Mutating a minibinder against a type III secretion system chaperone

The target is a bacterial type III secretion system chaperone.

Target sequence: MTTNQDAISIVSQALSHLGLQPPNSETESLSITLQDNTVIRIDVVNEGKRVCLWNEFMPWPDPEVEATVLENLLRLHALGTATDGASFAAKRETGSIIVFKSFPTAHLTADWLTEELESLVDLIFKAREVAATGRLNGADGSTDTDLADLSSLV

Starting binder sequence: SRISDFLKRLGIVAVIPQFGDHEVAVPVNATAEELEENRREVLEEMKDEPPEVIERVRRYFEEAIAAAQ

A model of the two together, with the target as the first chain:
């Protein structure tokens, strides 16, 4: 069994455990949709050596708020503790900021992947809340405790 | 059930497998009857796609409908 097949099997088991229709051998890529139209993509990458869960988190910010948004996301991302191991990145191809988790296939289980999917969804909603409630509103020099609060949640 | 609570809490409504450049949305908890209706709609949308892509989607639905019995 190839490494790609191992990764696909783990993904299929996770989806089946959740009562979701698993992919078959002819499925080329996969995503799930939440009721608010959030799309979580599930990719098998690096020749099956890694599984990646990711979301197109937001479009690249407008120039007037760009520095503030990027700084807030970098502060949230620090050491991965507030994000439970998730990362923010630029995705130049789509002009967006993405959030993702990546796992080596060798130690991945369906139960672990399911837990990480839940964690990523929870993070997406928290990160949207942070963007909505204060750090963007504080672009004019606010010393507000928003990101400190998120850090303490870890 | 735990699974139902997990889906409801996260708000998951569909899984979207891709075949070629075509994405196929499959609602969570679809019955065999709902899957048959979904298949009909998807294949109508794909009628101008290459036959090999259409056949891959047809096989996917055949497996999904069988599993939902």
């Amino acid at each position: 069994m190839t490494t790609n097949q191992d990764a696909i099997s783990i993904v299929s088991q996770a989806l089946s455990h959740l009562g979701l229709q698993p992919p078959n051998s002819e499925t080329e890529s996969l995503s799930i949709t939440l009721q608010d139209n959030t799309v979580i993509r599930i990719d098998v990458v690096n020749e099956g050596k890694r599984v990646c869960l990711w979301n197109e988190f937001m479009p690249w910010p407008d120039p007037e708020v760009e520095a503030t948004v990027l700084e807030n996301l970098l502060r949230l991302h620090a050491l991965g503790t507030a994000t439970d191991g998730a990362s923010f990145a630029a995705k130049r191809e789509t002009g967006s900021i993405i959030v993702f988790k990546s796992f080596p296939t060798a130690h991945l289980t369906a139960d672990w992947l399911t837990e990480e999917l839940e964690s990523l969804v929870d993070l997406i909603f928290k990160a949207r809340e942070v963007a909505a409630t204060g750090r963007l509103n504080g672009a004019d020099g606010s010393t507000d405790t928003d990101l400190a609060d998120l850090s303490s949640l870890v | 059930s735990r699974i139902s609570d997990f889906l409801k809490r996260l708000g998951i409504v569909a899984v979207i497998p891709q075949f070629g450049d075509h994405e196929v949305a499959v609602p969570v908890n679809a019955t065999a009857e709902e899957l048959e209706e979904n298949r009909r709609e998807v294949l109508e949308e794909m009628k101008d796609e290459p036959p090999e892509v259409i056949e891959r989607v047809r096989r996917y639905f055949e497996e999904a409908i069988a599993a939902a019995q």

Nothing here is measured: every structure and outcome is a computed prediction.

Round 1. Adding I16V to the binder should make binding tighter. Position 16 lies in the binder's first strand and keeps its backbone hydrogen bond to target S31. Both side chains are beta-branched and suit a strand. The only contact change is that binder I3 leaves target H17, which does not explain the gain. The variant becomes the parent, the design on which further mutations are made.

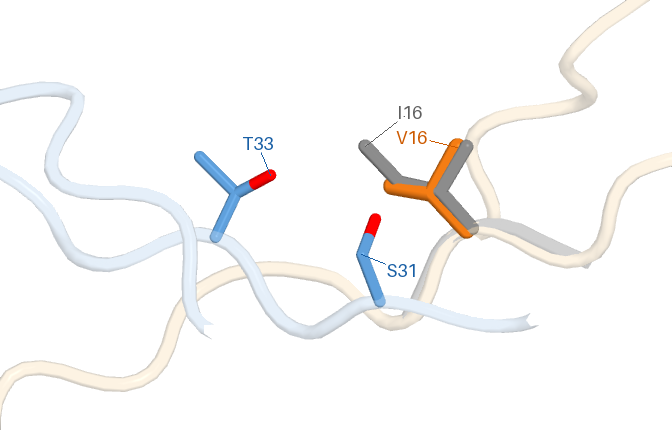
I16V beside target S31 and T33, with the old side chain gray, the new one orange and target residues blue. The close-ups each come from a single predicted structure, whose polar contacts are dashed; the discussion ignores those that don't recur across predictions.

Round 2. It would seem that V15L/F19M/R56A/A64V leaves predicted affinity higher. In the first strand, the longer leucine trades target Q21 and L30 for target L15, L20 and P22, plausibly a better hydrophobic fit. Binder M19 loses the packing on target E26 and T27. In the third helix, A56 gives up a salt bridge to target E28, V64 stays against target Q21, and binder Y60 gains a hydrogen bond to that residue's backbone. No mutation can be credited alone, and all four carry forward.

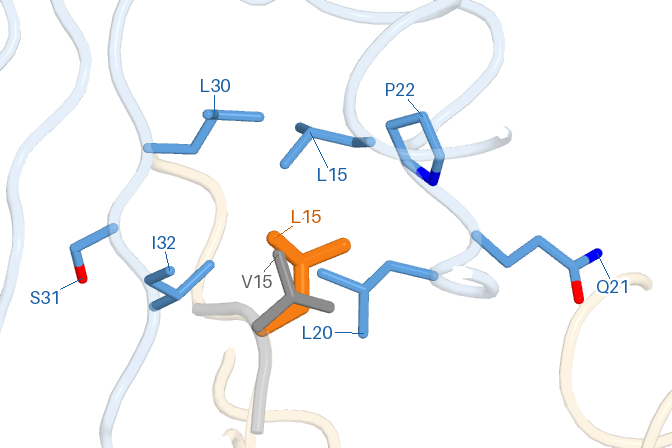
V15L among target L15, L20, Q21, P22 and L30.

Round 3. For the I12H/V13S/A14T variant, the computed strength of binding shrinks sharply, and no reliable bound arrangement emerges. In the parent, binder I12 rests against target L20, I32 and L34, while binder V13 and A14 pair with the backbone of target T33. Three polar substitutions probably strip this strand pairing of its hydrophobic support. The parent stays.

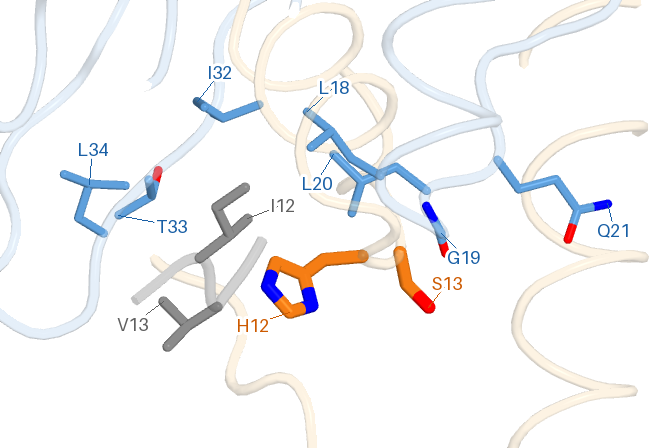
I12H and V13S laid onto the parent's pose, near target L20, I32, T33 and L34.

Round 4. What L15V/Y60E/E63L does, basically, is greatly reduce predicted binding, leaving the binder's placement uncertain. Valine at 15 was compatible with docking earlier, so suspicion falls on the third helix. There, the parent's Y60 lies against target Q21, P22 and P23, and both Y60 and E63 hydrogen-bond to target Q21. Glutamate is probably a poor substitute for a ring lying on prolines. These mutations are dropped.

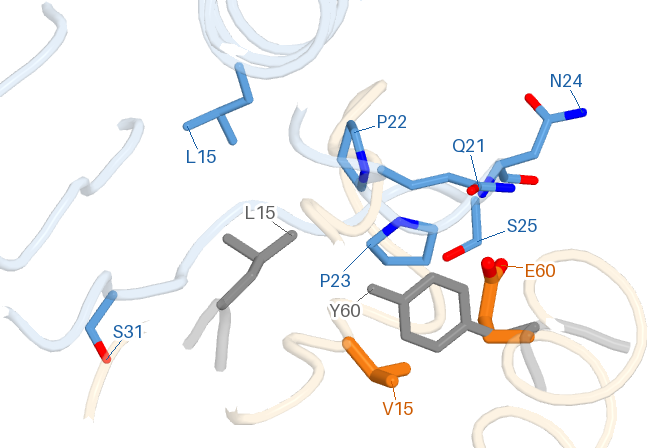
L15V and Y60E laid onto the parent's pose, near target L15, Q21, P22 and P23.

Round 5. Should the binder carry F6L/L7G/E63R, its affinity is expected to rise. In the first helix, L6 keeps target L18 and adds target E118, while G7 removes a side chain that only grazed the target. Binder R63 hydrogen-bonds to the backbone of target P22, replacing the bond to Q21. Binder S4 also gains hydrogen bonds to the backbone of target H17 and L18. Smaller side chains may let the binder's N-terminus settle closer, outweighing some packing lost around the first strand. All three mutations enter the parent.

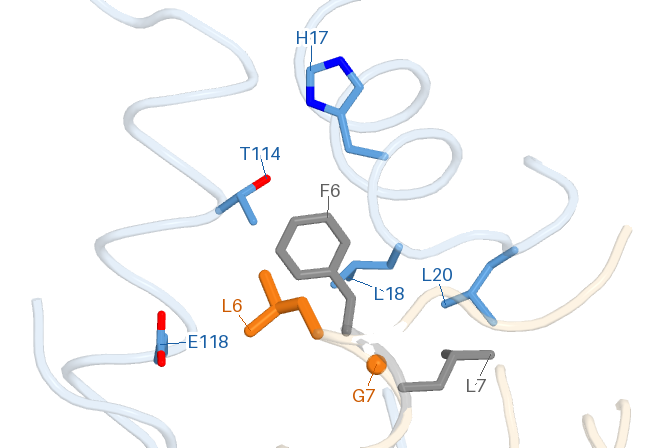
F6L and L7G near target H17, L18, L20 and E118.

Round 6. Against the parent, R2K/G7I/R9Y/I12V is predicted to make a poorer binder. Binder I7 now presses on target L18, but Y9 cannot keep arginine's salt bridge to target E118. The shorter V12 retains target I32 while losing L18 and L20, and binder S4 loses its hydrogen bonds. Any of these losses could matter, and the parent is retained.

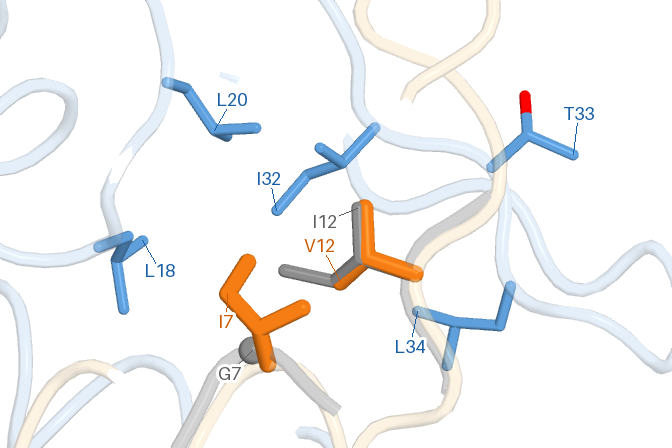
I12V and G7I near target L18, L20 and I32.

Round 7. Adding I3L/E41R/V57A should make binding about the same. In the N-terminal loop, L3 settles against target L20, which isoleucine only brushed, and binder L10 picks up target L117. Positions 41 and 57, in the second and third helices, have no lasting target contact before or after. Extra contacts evidently need not improve a prediction, and the mutations are not kept.

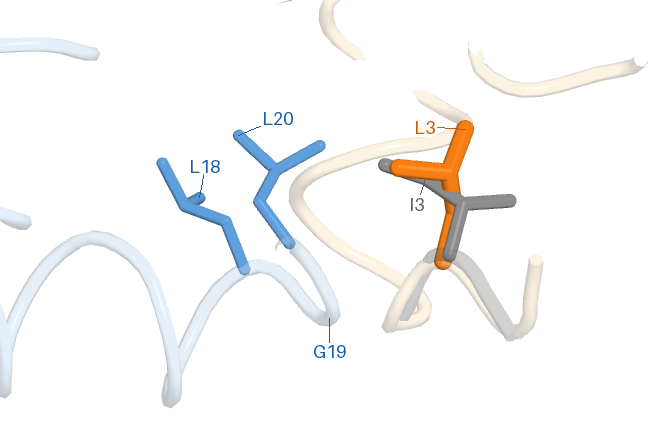
I3L beside target L18, G19 and L20.

Round 8. It would seem that L10K/L15F/Q18H/V64N leaves modelled affinity far lower, with no trustworthy docking. In the parent, binder L10 meets target E118 and V121, binder L15 meets target L15 and L20, and binder Q18 and V64 lie against target S29 and Q21, respectively. A charge at 10, a bulky ring at 15 or a polar group at 64 could each spoil that packing, but their effects cannot be separated. The parent stands.

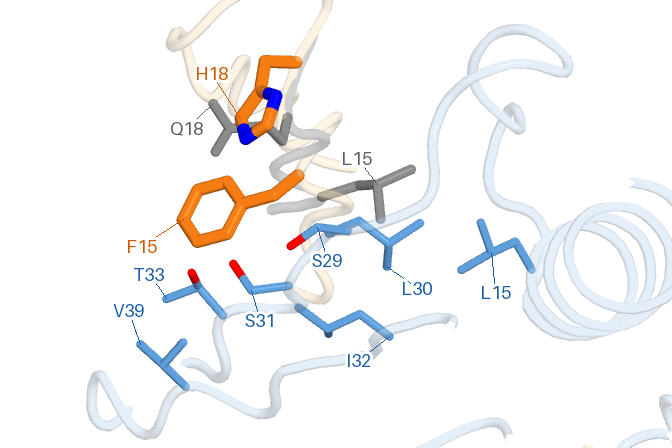
L15F and Q18H laid onto the parent's pose, near target L15, S29, L30 and I32.

Round 9. For the M19I/R59E/F61L variant, the predicted strength of binding persists. At the end of the first strand, isoleucine skims target N24 and T27 just as methionine did. Positions 59 and 61 in the third helix make no stable target contact, which may be why even a charge reversal is tolerated. Binder L10 again gains target L117. The parent is unchanged.

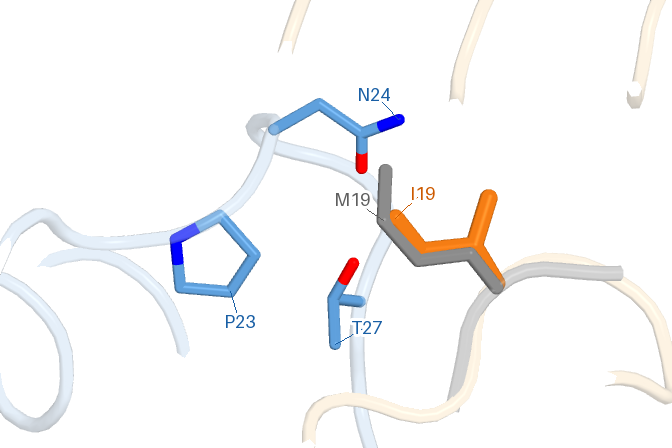
M19I near target P23, N24 and T27.

Round 10. What L6F/Y60D/R63Y does is severely reduce computed binding, and the complex can no longer be modelled with confidence. Earlier parents docked with F6, so the third helix is the likelier cause. Aspartate cannot reproduce tyrosine's broad contact with target Q21 through P23, and Y63 replaces the arginine that bonded to the backbone of target P22. Nothing carries forward.

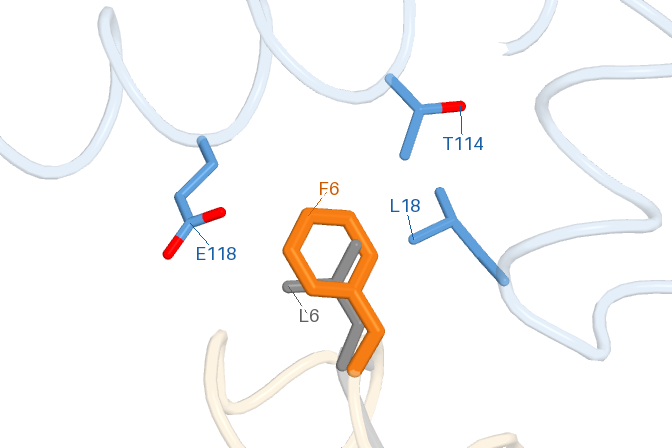
L6F near target L18, T114 and E118.

Round 11. Should the binder carry R2H/R9A/L10F, its affinity is predicted to fall. Binder H2 loses a glancing contact with target G19, and A9 forfeits the salt bridge to target E118. The larger F10 reaches target L18 and L117 but leaves V121, while binder S4 loses its hydrogen bonds to target L18. The ring may nudge the first helix out of place, though the missing charge could matter as much. The parent stays.

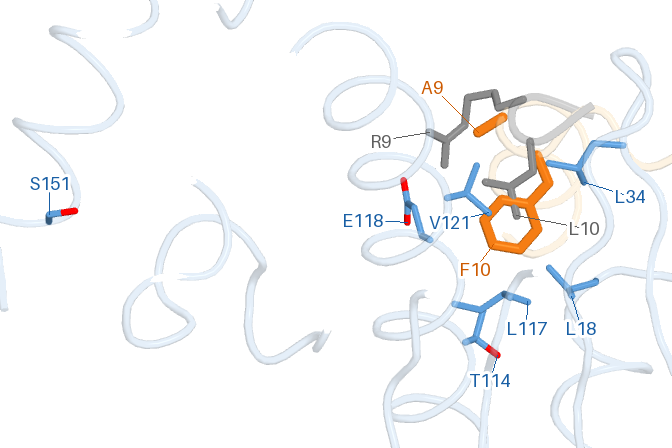
L10F and R9A near target L18, L117, E118 and V121.

Round 12. Against the parent, S1Y/R9M/L10E/M19F is predicted to give a weaker binder. Binder Y1 finds target F125, and F19 remains peripheral. However, M9 loses the salt bridge, E10 abandons target E118 and V121, and the binder's S4 hydrogen bonds disappear. Removing a positive charge and adding a negative one near target E118 plausibly repels the first helix. The variant is set aside.

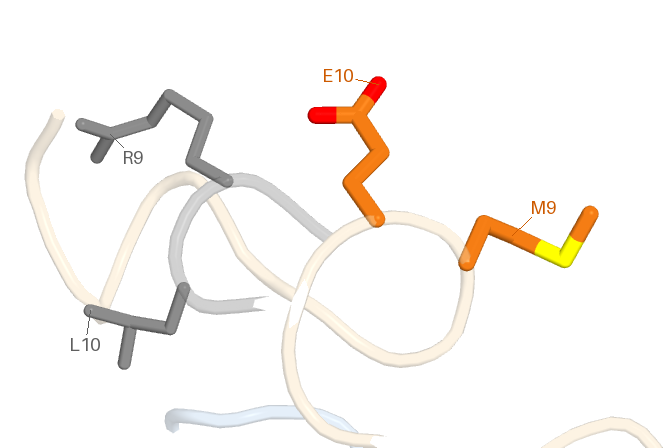
L10E and R9M, with the old binder laid onto the new pose and no target residue close enough to draw.

Round 13. Adding S1N/G7D/R9H/Y60S should make binding much weaker, and no dependable pose results. Judging from the parent, D7 puts a charge near hydrophobic target L18, the mostly neutral H9 is a poor partner for target E118, and S60 is too small to cover target Q21 through P23. Both contacting helices may therefore suffer at once. None of this is kept.

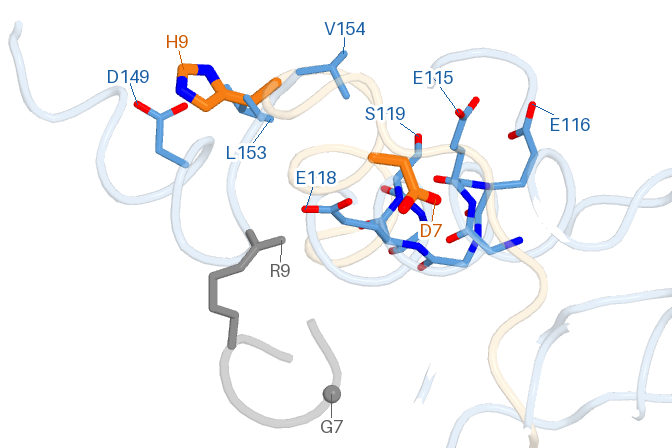
R9H and G7D laid onto the parent's pose, near target T114, L117 and E118.

Round 14. It would seem that I3V/M19S/Y60F/R63Q leaves predicted affinity far lower, with the binding mode unresolved. Binder positions 3 and 19 touch the target only lightly and have tolerated other changes. F60 keeps the ring but lacks the hydroxyl that bonds to the backbone of target Q21, while Q63 may lose the bond to target P22. This suggests that the ring alone is insufficient, although Y60F is not tested by itself. The parent remains.

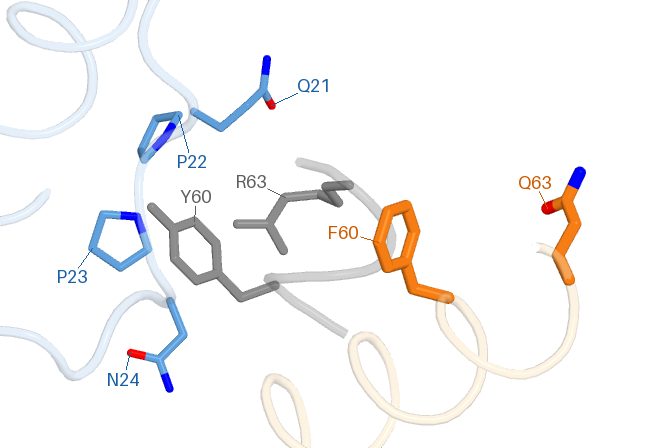
Y60F and R63Q laid onto the parent's pose, near target Q21, P22, P23 and N24.

Round 15. For the S4A/K8R/M19F/R63E variant, the expected strength of binding shrinks. Lacking a hydroxyl, binder A4 loses the hydrogen bonds to target H17 and L18. Binder E63 cannot donate arginine's bond to the backbone of target P22, and binder A67 slips off target Q21. Position 8 stays clear of the target and 19 stays marginal, so the lost hydrogen bonds are the likelier cause. The mutations are discarded.

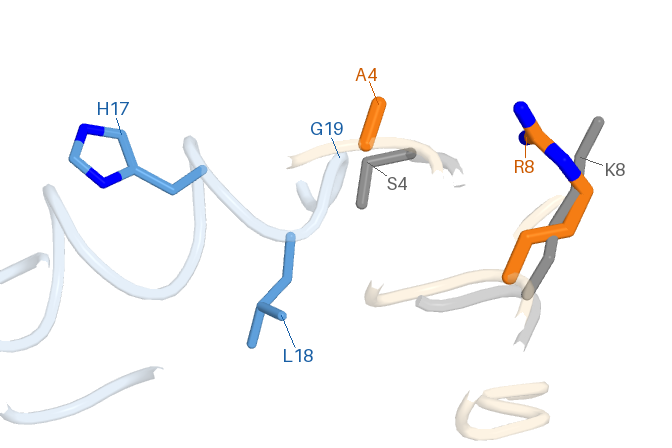
S4A and K8R, shown with target H17, L18 and G19.

Round 16. What S1L/G11V/A14Y/Y60F does is cut predicted binding drastically, leaving no convincing complex. In the parent, binder G11 and A14 pair with the backbones of target Q35 and T33, respectively. Valine may resist a loop shape that glycine allows, and tyrosine may crowd the strand. The hydroxyl at 60 is also missing again, so the cause is ambiguous. The parent is kept.

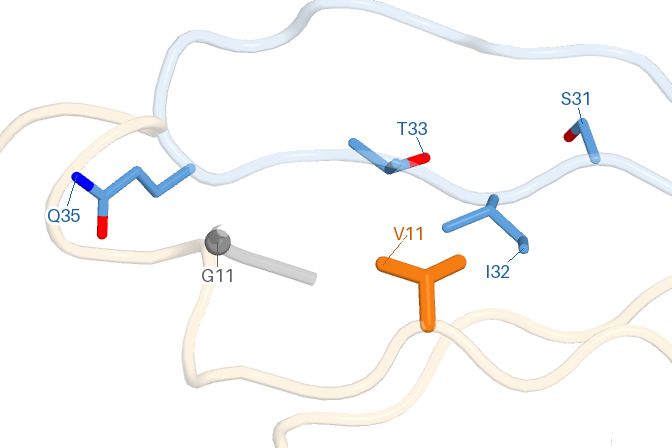
G11V laid onto the parent's pose, near target I32, T33 and Q35.

The best design is the one from round 5, which carries F6L/L7G/V15L/I16V/F19M/R56A/E63R/A64V and is predicted to bind far better than the starting binder.

Final sequence: SRISDLGKRLGIVALVPQMGDHEVAVPVNATAEELEENRREVLEEMKDEPPEVIEAVRRYFERVIAAAQ

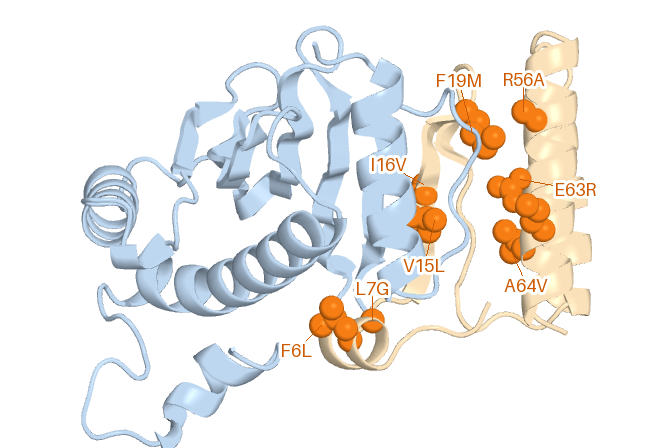
The whole final complex, with the target pale blue, the binder pale orange and side chains that differ from the start as orange spheres.

The predictions favor a binder whose residues 11 to 18 pair, backbone to backbone, with target S29, S31, T33 and Q35. That segment does best with glycine at 11 and aliphatic side chains at 12, 13, 15 and 16, with binder I12 and L15 covering the hydrophobic surface around target L20. Only valine at 16 is tested alone, so the other preferences are inferred from grouped mutations.

Near the binder's N-terminus, they favor serine at 4 for the backbone of target H17 and L18, leucines at 6 and 10 against target L18, E118 and V121, glycine at 7, and arginine at 9 opposite target E118. In the third helix, they favor tyrosine at 60, offering both ring and hydroxyl to target Q21 through P23, with arginine at 63 bonding to the same loop. Every variant that replaces Y60 fares far worse. The other changes to avoid appear to be polar residues in the hydrophobic strand segment, charge or extra bulk at 10 and 15, and loss of binder S4 or R9. Binder positions 3, 19, 41, 57, 59 and 61 look more forgiving.